# Mutations in a minibinder against 6-carboxy-5,6,7,8-tetrahydropterin synthase

A loop phenylalanine, preceded by a histidine and an arginine, marked the site examined on 6-carboxy-5,6,7,8-tetrahydropterin synthase from Pseudomonadota. Variants of a helical, 68-residue minibinder were each compared with the parent, the best design up to that trial. All structures and changes in binding were computed predictions, not measurements.

Target sequence: MFELSKQFRFDAAHTLQRAIETESSRRIHGHSYRAEVTVRGTPDPASGMIVDLGVLEAALFDAHEALDHRFLDEINDLGPATMENLCLWIWRRLEPAVGNLARVTVFRDSSGETCVYHGPEVTA

Starting binder: SREDREEVEKIIDAVYALGEHKYENGMSFEATLEYARDVARRLAEKYGMAAAIEEVYQSAKAQLEEIR

Predicted structure:
Amino acid sequence: MFELSKQFRFDAAHTLQRAIETESSRRIHGHSYRAEVTVRGTPDPASGMIVDLGVLEAALFDAHEALDHRFLDEINDLGPATMENLCLWIWRRLEPAVGNLARVTVFRDSSGETCVYHGPEVTA
Amino acid sequence: SREDREEVEKIIDAVYALGEHKYENGMSFEATLEYARDVARRLAEKYGMAAAIEEVYQSAKAQLEEIR
């Protein structure tokens, strides 16, 4: 069994909604994130790969473009801009193209926080 | 237009918020301004406000100067 990981970084903002009524009273917070996507498997005998690297790179680029320099609260199906929801969103975004995902990890290096999503419960 | 002005103001706030985040986490002030200029360009371009890049940067820079 092998694991292969690839990382990407994104900077994004999100809006905190307040009860205070004004357009200018909204507060926007910004964070730098690092995401790590890990696949796991046995190499295909014909290709020698556990994942097509071109497919993996394209999937991560797509996720990066959807997240980077964006307002997270405007991203469909993300929900509150939590690290847990970012992990889940990235997993769902990659899963159609990358069939052997082991986990998605999101880091906020400035605060030392890490969140890992292992996917839905795996049955043997 | 009013929608465009609102969008520019959101982008200014985001550039400030990201710059403030970097500065408070140890980036030098000069590097923070370079970062803010890049963020201003990228955000304004992604949201169709490329003509406002300089205004966005200068407005966010002014706010960053207040926390220097």
């Amino acid at each position: 069994m092998f694991e292969l990981s690839k990382q990407f970084r994104f900077d994004a903002a999100h809006t905190l909604q307040r009860a205070i009524e004004t357009e200018s009273s909204r507060r926007i917070h910004g964070h730098s994130y690092r995401a790590e996507v890990t696949v796991r498997g046995t190499p295909d005998p014909a290709s020698g790969m556990i994942v097509d690297l071109g497919v993996l790179e394209a999937a991560l680029f797509d996720a990066h473009e959807a997240l980077d320099h964006r307002f997270l609260d405007e991203i469909n199906d993300l929900g509150p801009a939590t690290m847990e929801n970012l992990c889940l969103w990235i997993w769902r975004r990659l899963e159609p193209a990358v069939g052997n995902l082991a986990r998605v990890t999101v880091f906020r290096d400035s605060s030392g926080e890490t969140c890992v999503y292992h996917g839905p419960e795996v049955t043997a | 237009s009013r929608e465009d002005r609102e969008e520019v103001e959101k982008i200014i706030d985001a550039v400030y918020a990201l710059g403030e985040h970097k500065y408070e986490n140890g980036m030098s002030f000069e590097a923070t301004l370079e970062y803010a200029r890049d963020v201003a360009r990228r955000l304004a371009e992604k949201y169709g406000m490329a003509a406002a890049i300089e205004e966005v940067y200068q407005s966010a820079k002014a706010q960053l100067e207040e926390i220097r």

Mutated positions belong to the binder and their contact partners to the target.

## Lysine 22 to leucine

Per the model, mutating lysine 22 to leucine moved binding sharply downward. The helix 1 lysine had hydrogen-bonded to target Ser32, which leucine's side chain cannot do, and the variant could not be placed reliably.

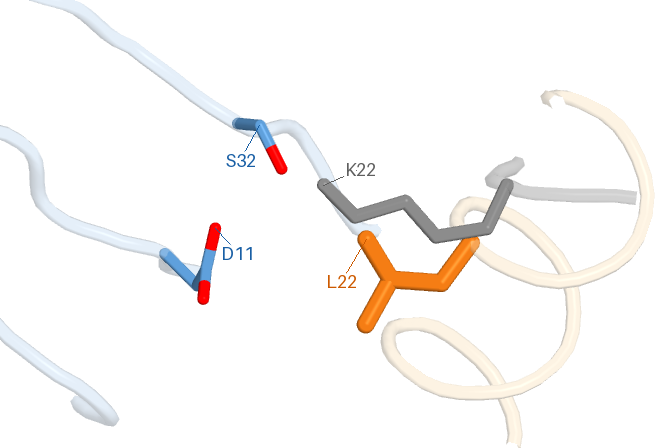
Lysine 22 to leucine, with the old side chain gray, the new one orange, and target Asp11 and Ser32 blue. Each close-up shows one of several predicted models, with close polar atoms joined by dashes; the text goes by what most predictions agree on, which may be fewer bonds.

## Leucine 18 to glutamate

Leucine 18 to glutamate was predicted to be a large impairment. The helix 1 leucine had rested against target Gly30 and His31, and no dependable pose emerged without it. Burying a charge against this strand was probably costly.

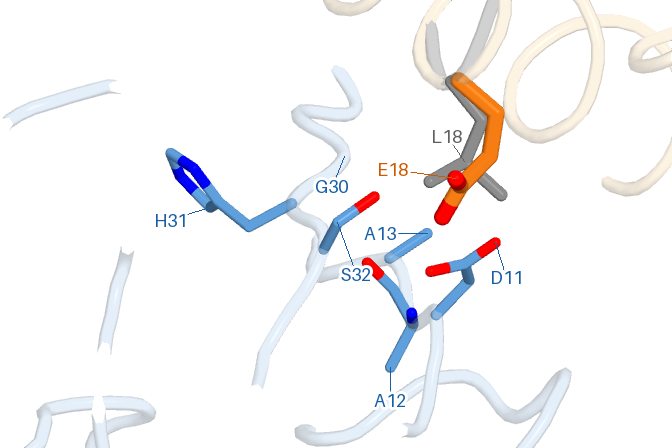
Leucine 18 to glutamate, overlaid on the parent's pose beside target Asp11, Gly30 and His31.

## Lysine 10 to arginine and tyrosine 47 to isoleucine

Together, lysine 10 to arginine and tyrosine 47 to isoleucine weakened the predicted interaction. The helix 1 lysine had touched target Phe71 and paired with Glu74. The helix 2 tyrosine had lain against Arg70 and Phe71, hydrogen-bonding to the latter's backbone. Isoleucine offers neither ring nor hydroxyl, but the pose was uncertain and neither mutation was isolated.

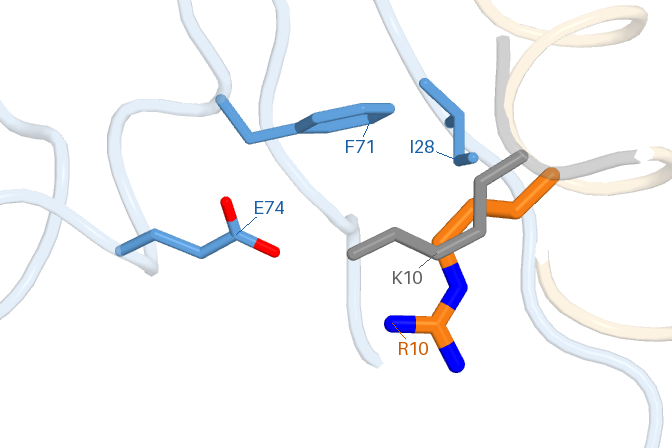
Lysine 10 to arginine, with target Ile28, Phe71 and Glu74.

## Leucine 43 to proline

With leucine 43 mutated to proline, modelled binding was strongly disfavoured. The leucine had packed against target His69, whereas the variant had no clear placement. Proline probably distorted helix 2.

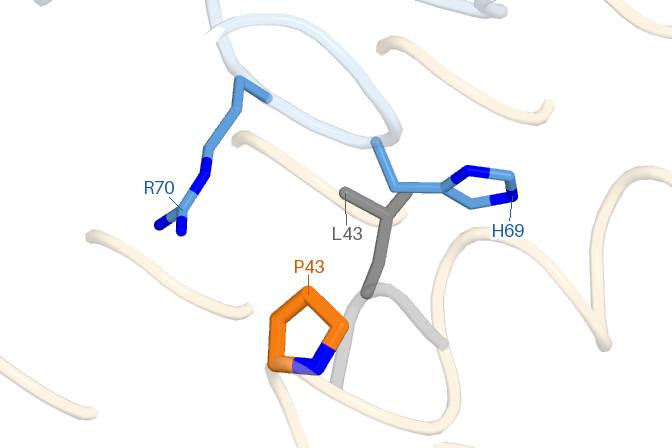
Leucine 43 to proline, overlaid on the parent's pose beside target His69 and Arg70.

## Leucine 18 to glutamate and valine 39 to leucine

Computed binding fell after leucine 18 to glutamate and valine 39 to leucine. The original residues had met target Gly30 and His31 from helix 1, and His69 from helix 2, respectively. The decline was milder than with the glutamate alone, but no trustworthy structure showed why.

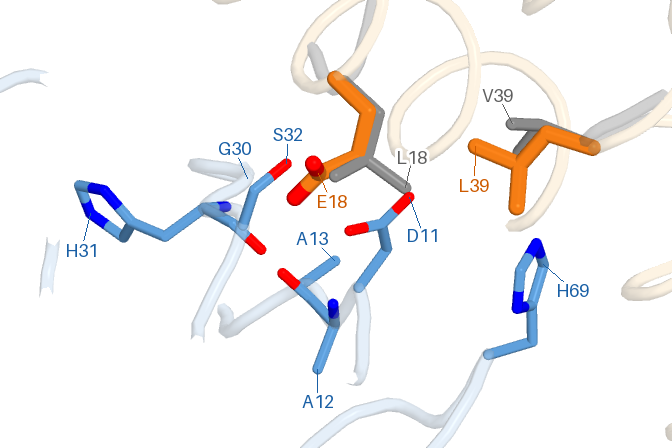
Leucine 18 to glutamate and valine 39 to leucine, overlaid on the parent's pose beside target Gly30, His31 and His69.

## Arginine 42 to lysine and lysine 46 to arginine

Arginine 42 to lysine with lysine 46 to arginine was a predicted improvement, and this helix 2 variant became the parent. Position 42 stayed against target His69. Position 46 kept its backbone hydrogen bond to Asp68, exchanged packing on His69 for a bond to its backbone, and remained against the like-charged Arg70. Arginine's additional hydrogen-bond donors may have helped, although the mutations were not separated.

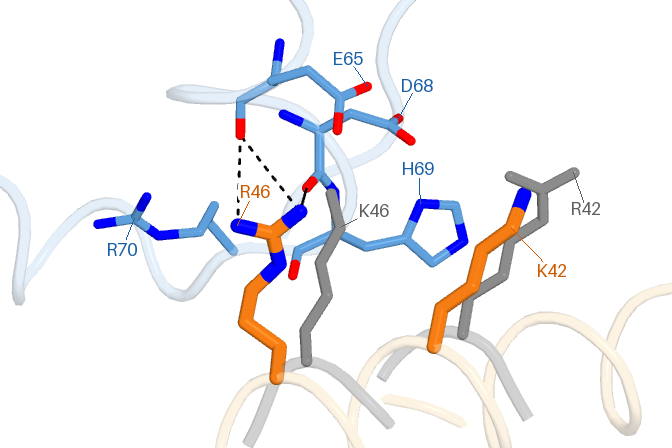
Lysine 46 to arginine and arginine 42 to lysine, with target Glu65, Asp68, His69 and Arg70.

## Lysine 10 to tyrosine and histidine 21 to asparagine

Lysine 10 to tyrosine and histidine 21 to asparagine, both in helix 1, weakened the modelled interaction. The tyrosine kept contact with target Ile28 and Phe71 and reached Arg26, but lost the Glu74 salt bridge. The asparagine, like the histidine, met His31 and Ser32, and it added Gly30. The lost charge pair was a plausible cause, though packing also shifted elsewhere.

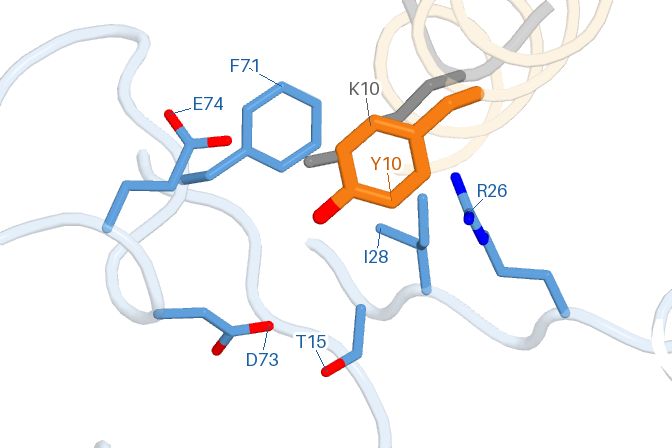
Lysine 10 to tyrosine, with target Arg26, Ile28, Phe71 and Glu74.

## Lysine 10 to serine and lysine 42 to asparagine

Under lysine 10 to serine and lysine 42 to asparagine, predicted binding was heavily disfavoured. The short serine only grazed target Ile28 and Phe71 and made no salt bridge to Glu74. The asparagine still touched His69, suggesting, without proving, that position 10 mattered more.

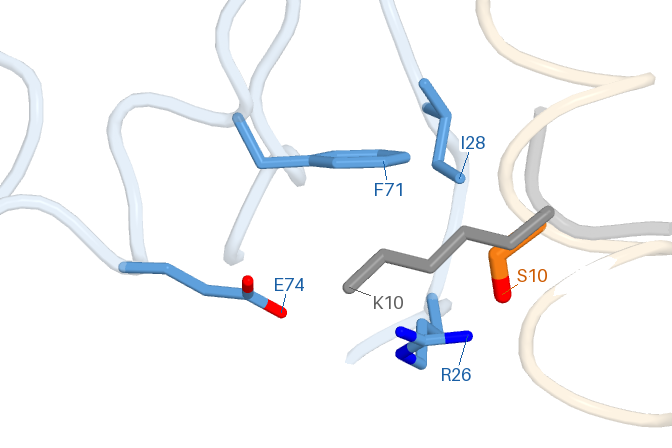
Lysine 10 to serine, with target Ile28, Phe71 and Glu74.

## Aspartate 13 to tyrosine and leucine 43 to alanine

In the model, binding dropped steeply after aspartate 13 to tyrosine and leucine 43 to alanine. The helix 1 aspartate had contacted target Ile28, and the leucine His69. The variant's position was unresolved, so crowding at 13 and lost packing at 43 both remained possible causes.

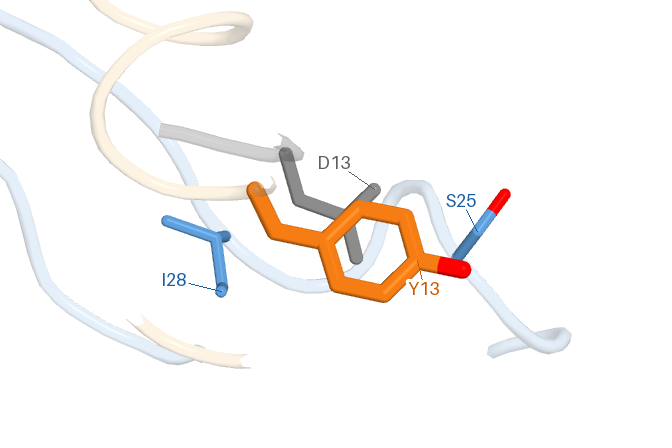
Aspartate 13 to tyrosine, with target Ser25 and Ile28.

## Lysine 22 to arginine

Lysine 22 to arginine was a predicted impairment. Both side chains formed a salt bridge with target Asp11 and a hydrogen bond with Ser32, so the contacts did not explain the result.

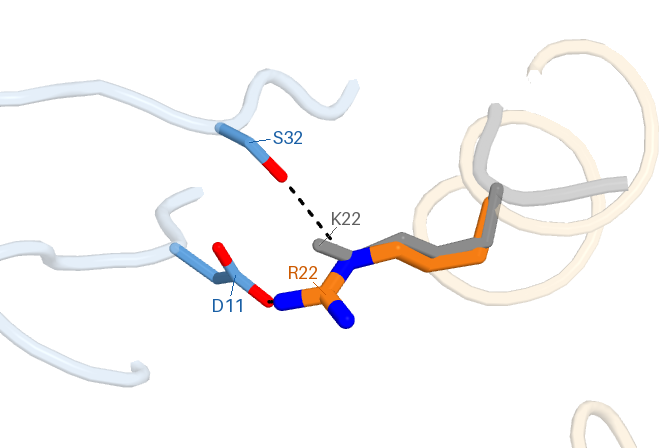
Lysine 22 to arginine, with target Asp11 and Ser32.

## Leucine 43 to phenylalanine

Leucine 43 to phenylalanine greatly strengthened the predicted interaction and was carried forward. Whereas leucine had reached only target His69, the ring spanned His69, Arg70 and Phe71. Broader coverage of this loop apparently outweighed changes elsewhere: binder Lys22 lost its salt bridge to target Asp11, and binder Glu7 approached the like-charged target Glu74.

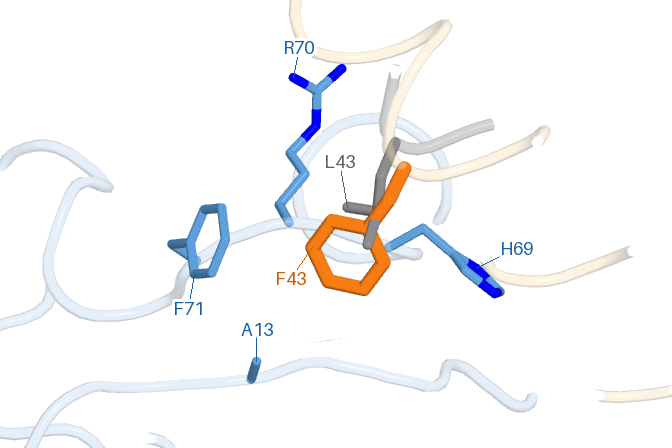
Leucine 43 to phenylalanine, with target Ala13, His69, Arg70 and Phe71.

## Glutamate 7 to arginine and valine 39 to serine

With glutamate 7 mutated to arginine and valine 39 to serine, computed binding was favoured, and the variant became the parent. On helix 1, the arginine replaced a likely repulsion from target Glu74 with a salt bridge. The serine hydrogen-bonded to His69, where valine had only packed, and binder Lys22 regained its bridge to Asp11. Either mutation could have supplied the benefit.

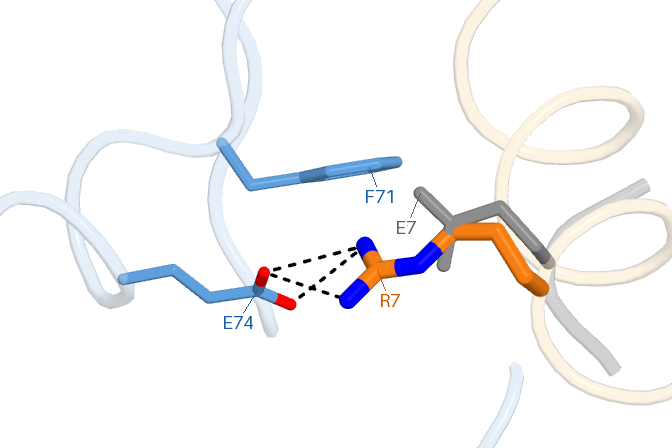
Glutamate 7 to arginine, with target Phe71 and Glu74.

## Arginine 46 to tyrosine and glutamine 58 to glutamate

Predicted binding moved neither clearly up nor down after arginine 46 to tyrosine and glutamine 58 to glutamate, so the parent was retained. The tyrosine stayed against target Arg70 but gave up the salt bridges to Glu65 and Asp68. Reduced repulsion from Arg70 and a new bridge from binder Lys42 to Asp68 may have compensated. Position 58, in helix 3, made no lasting contact in either form.

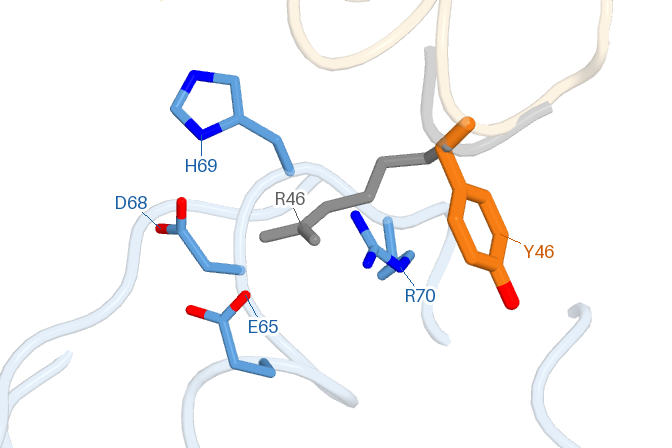
Arginine 46 to tyrosine, with target Glu65, Asp68 and Arg70.

## Tyrosine 35 to asparagine and phenylalanine 43 to glutamate

Tyrosine 35 to asparagine with phenylalanine 43 to glutamate was a severe predicted impairment. The tyrosine had hydrogen-bonded to target Asp11, and the phenylalanine had covered His69 through Phe71. No convincing complex emerged, perhaps because helix 2 lost both rings and presented a charge where nonpolar packing had been.

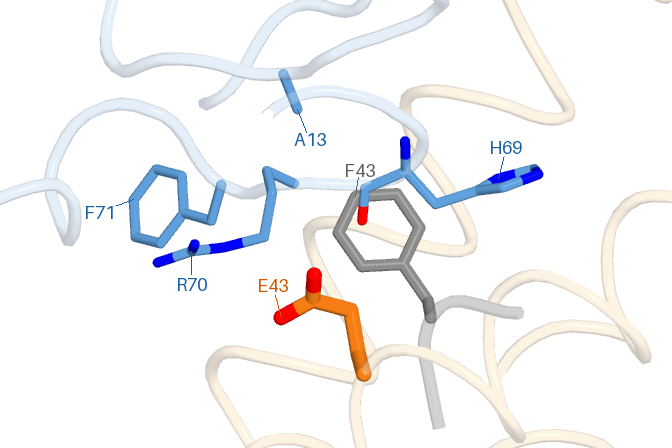
Phenylalanine 43 to glutamate, with target His69, Arg70 and Phe71.

## Lysine 10 to arginine and arginine 46 to tyrosine

Lysine 10 to arginine and arginine 46 to tyrosine left the modelled interaction about the same and were not kept. The new arginine lost target Ile28 but preserved the Phe71 contact and Glu74 salt bridge, while the tyrosine again touched only Arg70. This tolerance suggested that the earlier decline with arginine at 10 had come from the accompanying loss of binder Tyr47.

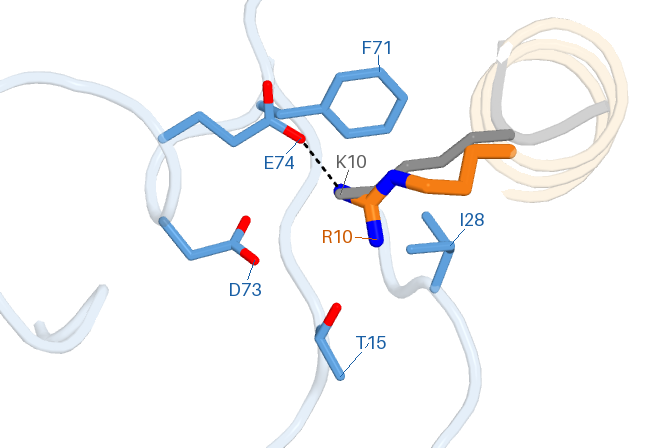
Lysine 10 to arginine, with target Ile28, Phe71 and Glu74.

## Histidine 21 to aspartate and arginine 46 to tyrosine

Under histidine 21 to aspartate and arginine 46 to tyrosine, predicted binding was essentially unaffected, and the parent stood. The histidine had packed against target His31, whereas the aspartate only brushed Gly30, His31 and Ser32. The tyrosine behaved as before, so close packing at position 21 appeared dispensable.

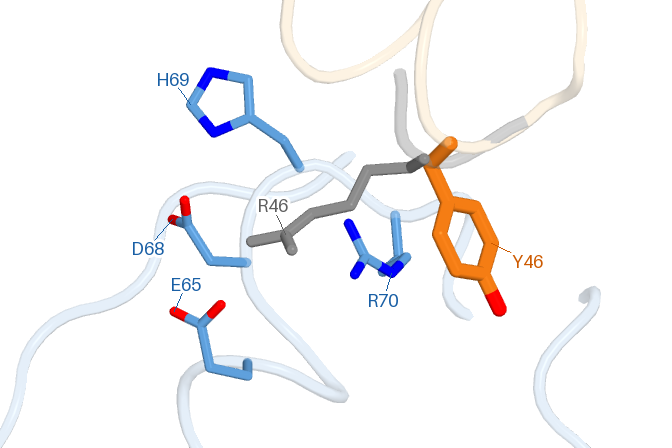
Arginine 46 to tyrosine, with target Glu65, Asp68, His69 and Arg70.

## The design and the target's preferences

The best design combined glutamate 7 to arginine, valine 39 to serine, arginine 42 to lysine, leucine 43 to phenylalanine and lysine 46 to arginine. It was predicted to bind far better than the start, with a confidently modelled interface.

Final binder: SREDRERVEKIIDAVYALGEHKYENGMSFEATLEYARDSARKFAERYGMAAAIEEVYQSAKAQLEEIR

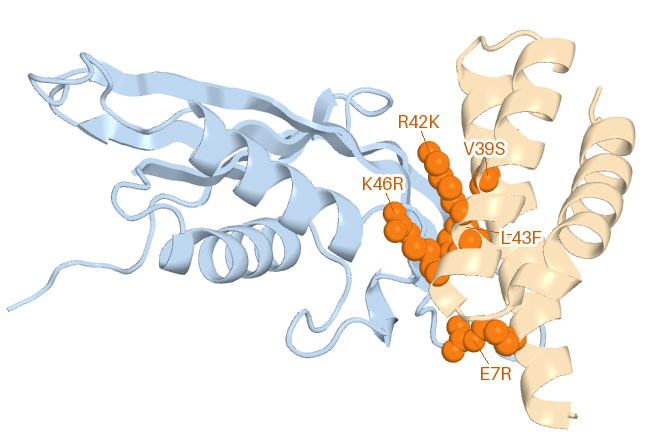
The final complex, with the target pale blue, the binder pale orange and side chains differing from the start as orange spheres.

The predictions favoured aromatic coverage of the target's His69 to Phe71 loop, most clearly by binder Phe43 and probably also by Tyr47. They favoured long, positive side chains at binder positions 7 and 10, facing target Glu74, and serine at 39 beside His69, although that evidence came from paired mutations. Against the target's strands, they preferred leucine at 18 and specifically lysine at 22, with binder Tyr35 supplying a hydrogen bond to Asp11. Positions 21, 46 and 58 tolerated some change.

The mutations to avoid, by these predictions, were glutamate at 18, leucine or arginine at 22, and proline at 43. Pairs that removed the positive charge at 10, replaced the tyrosine at 47, or put alanine or glutamate at 43 were also disfavoured.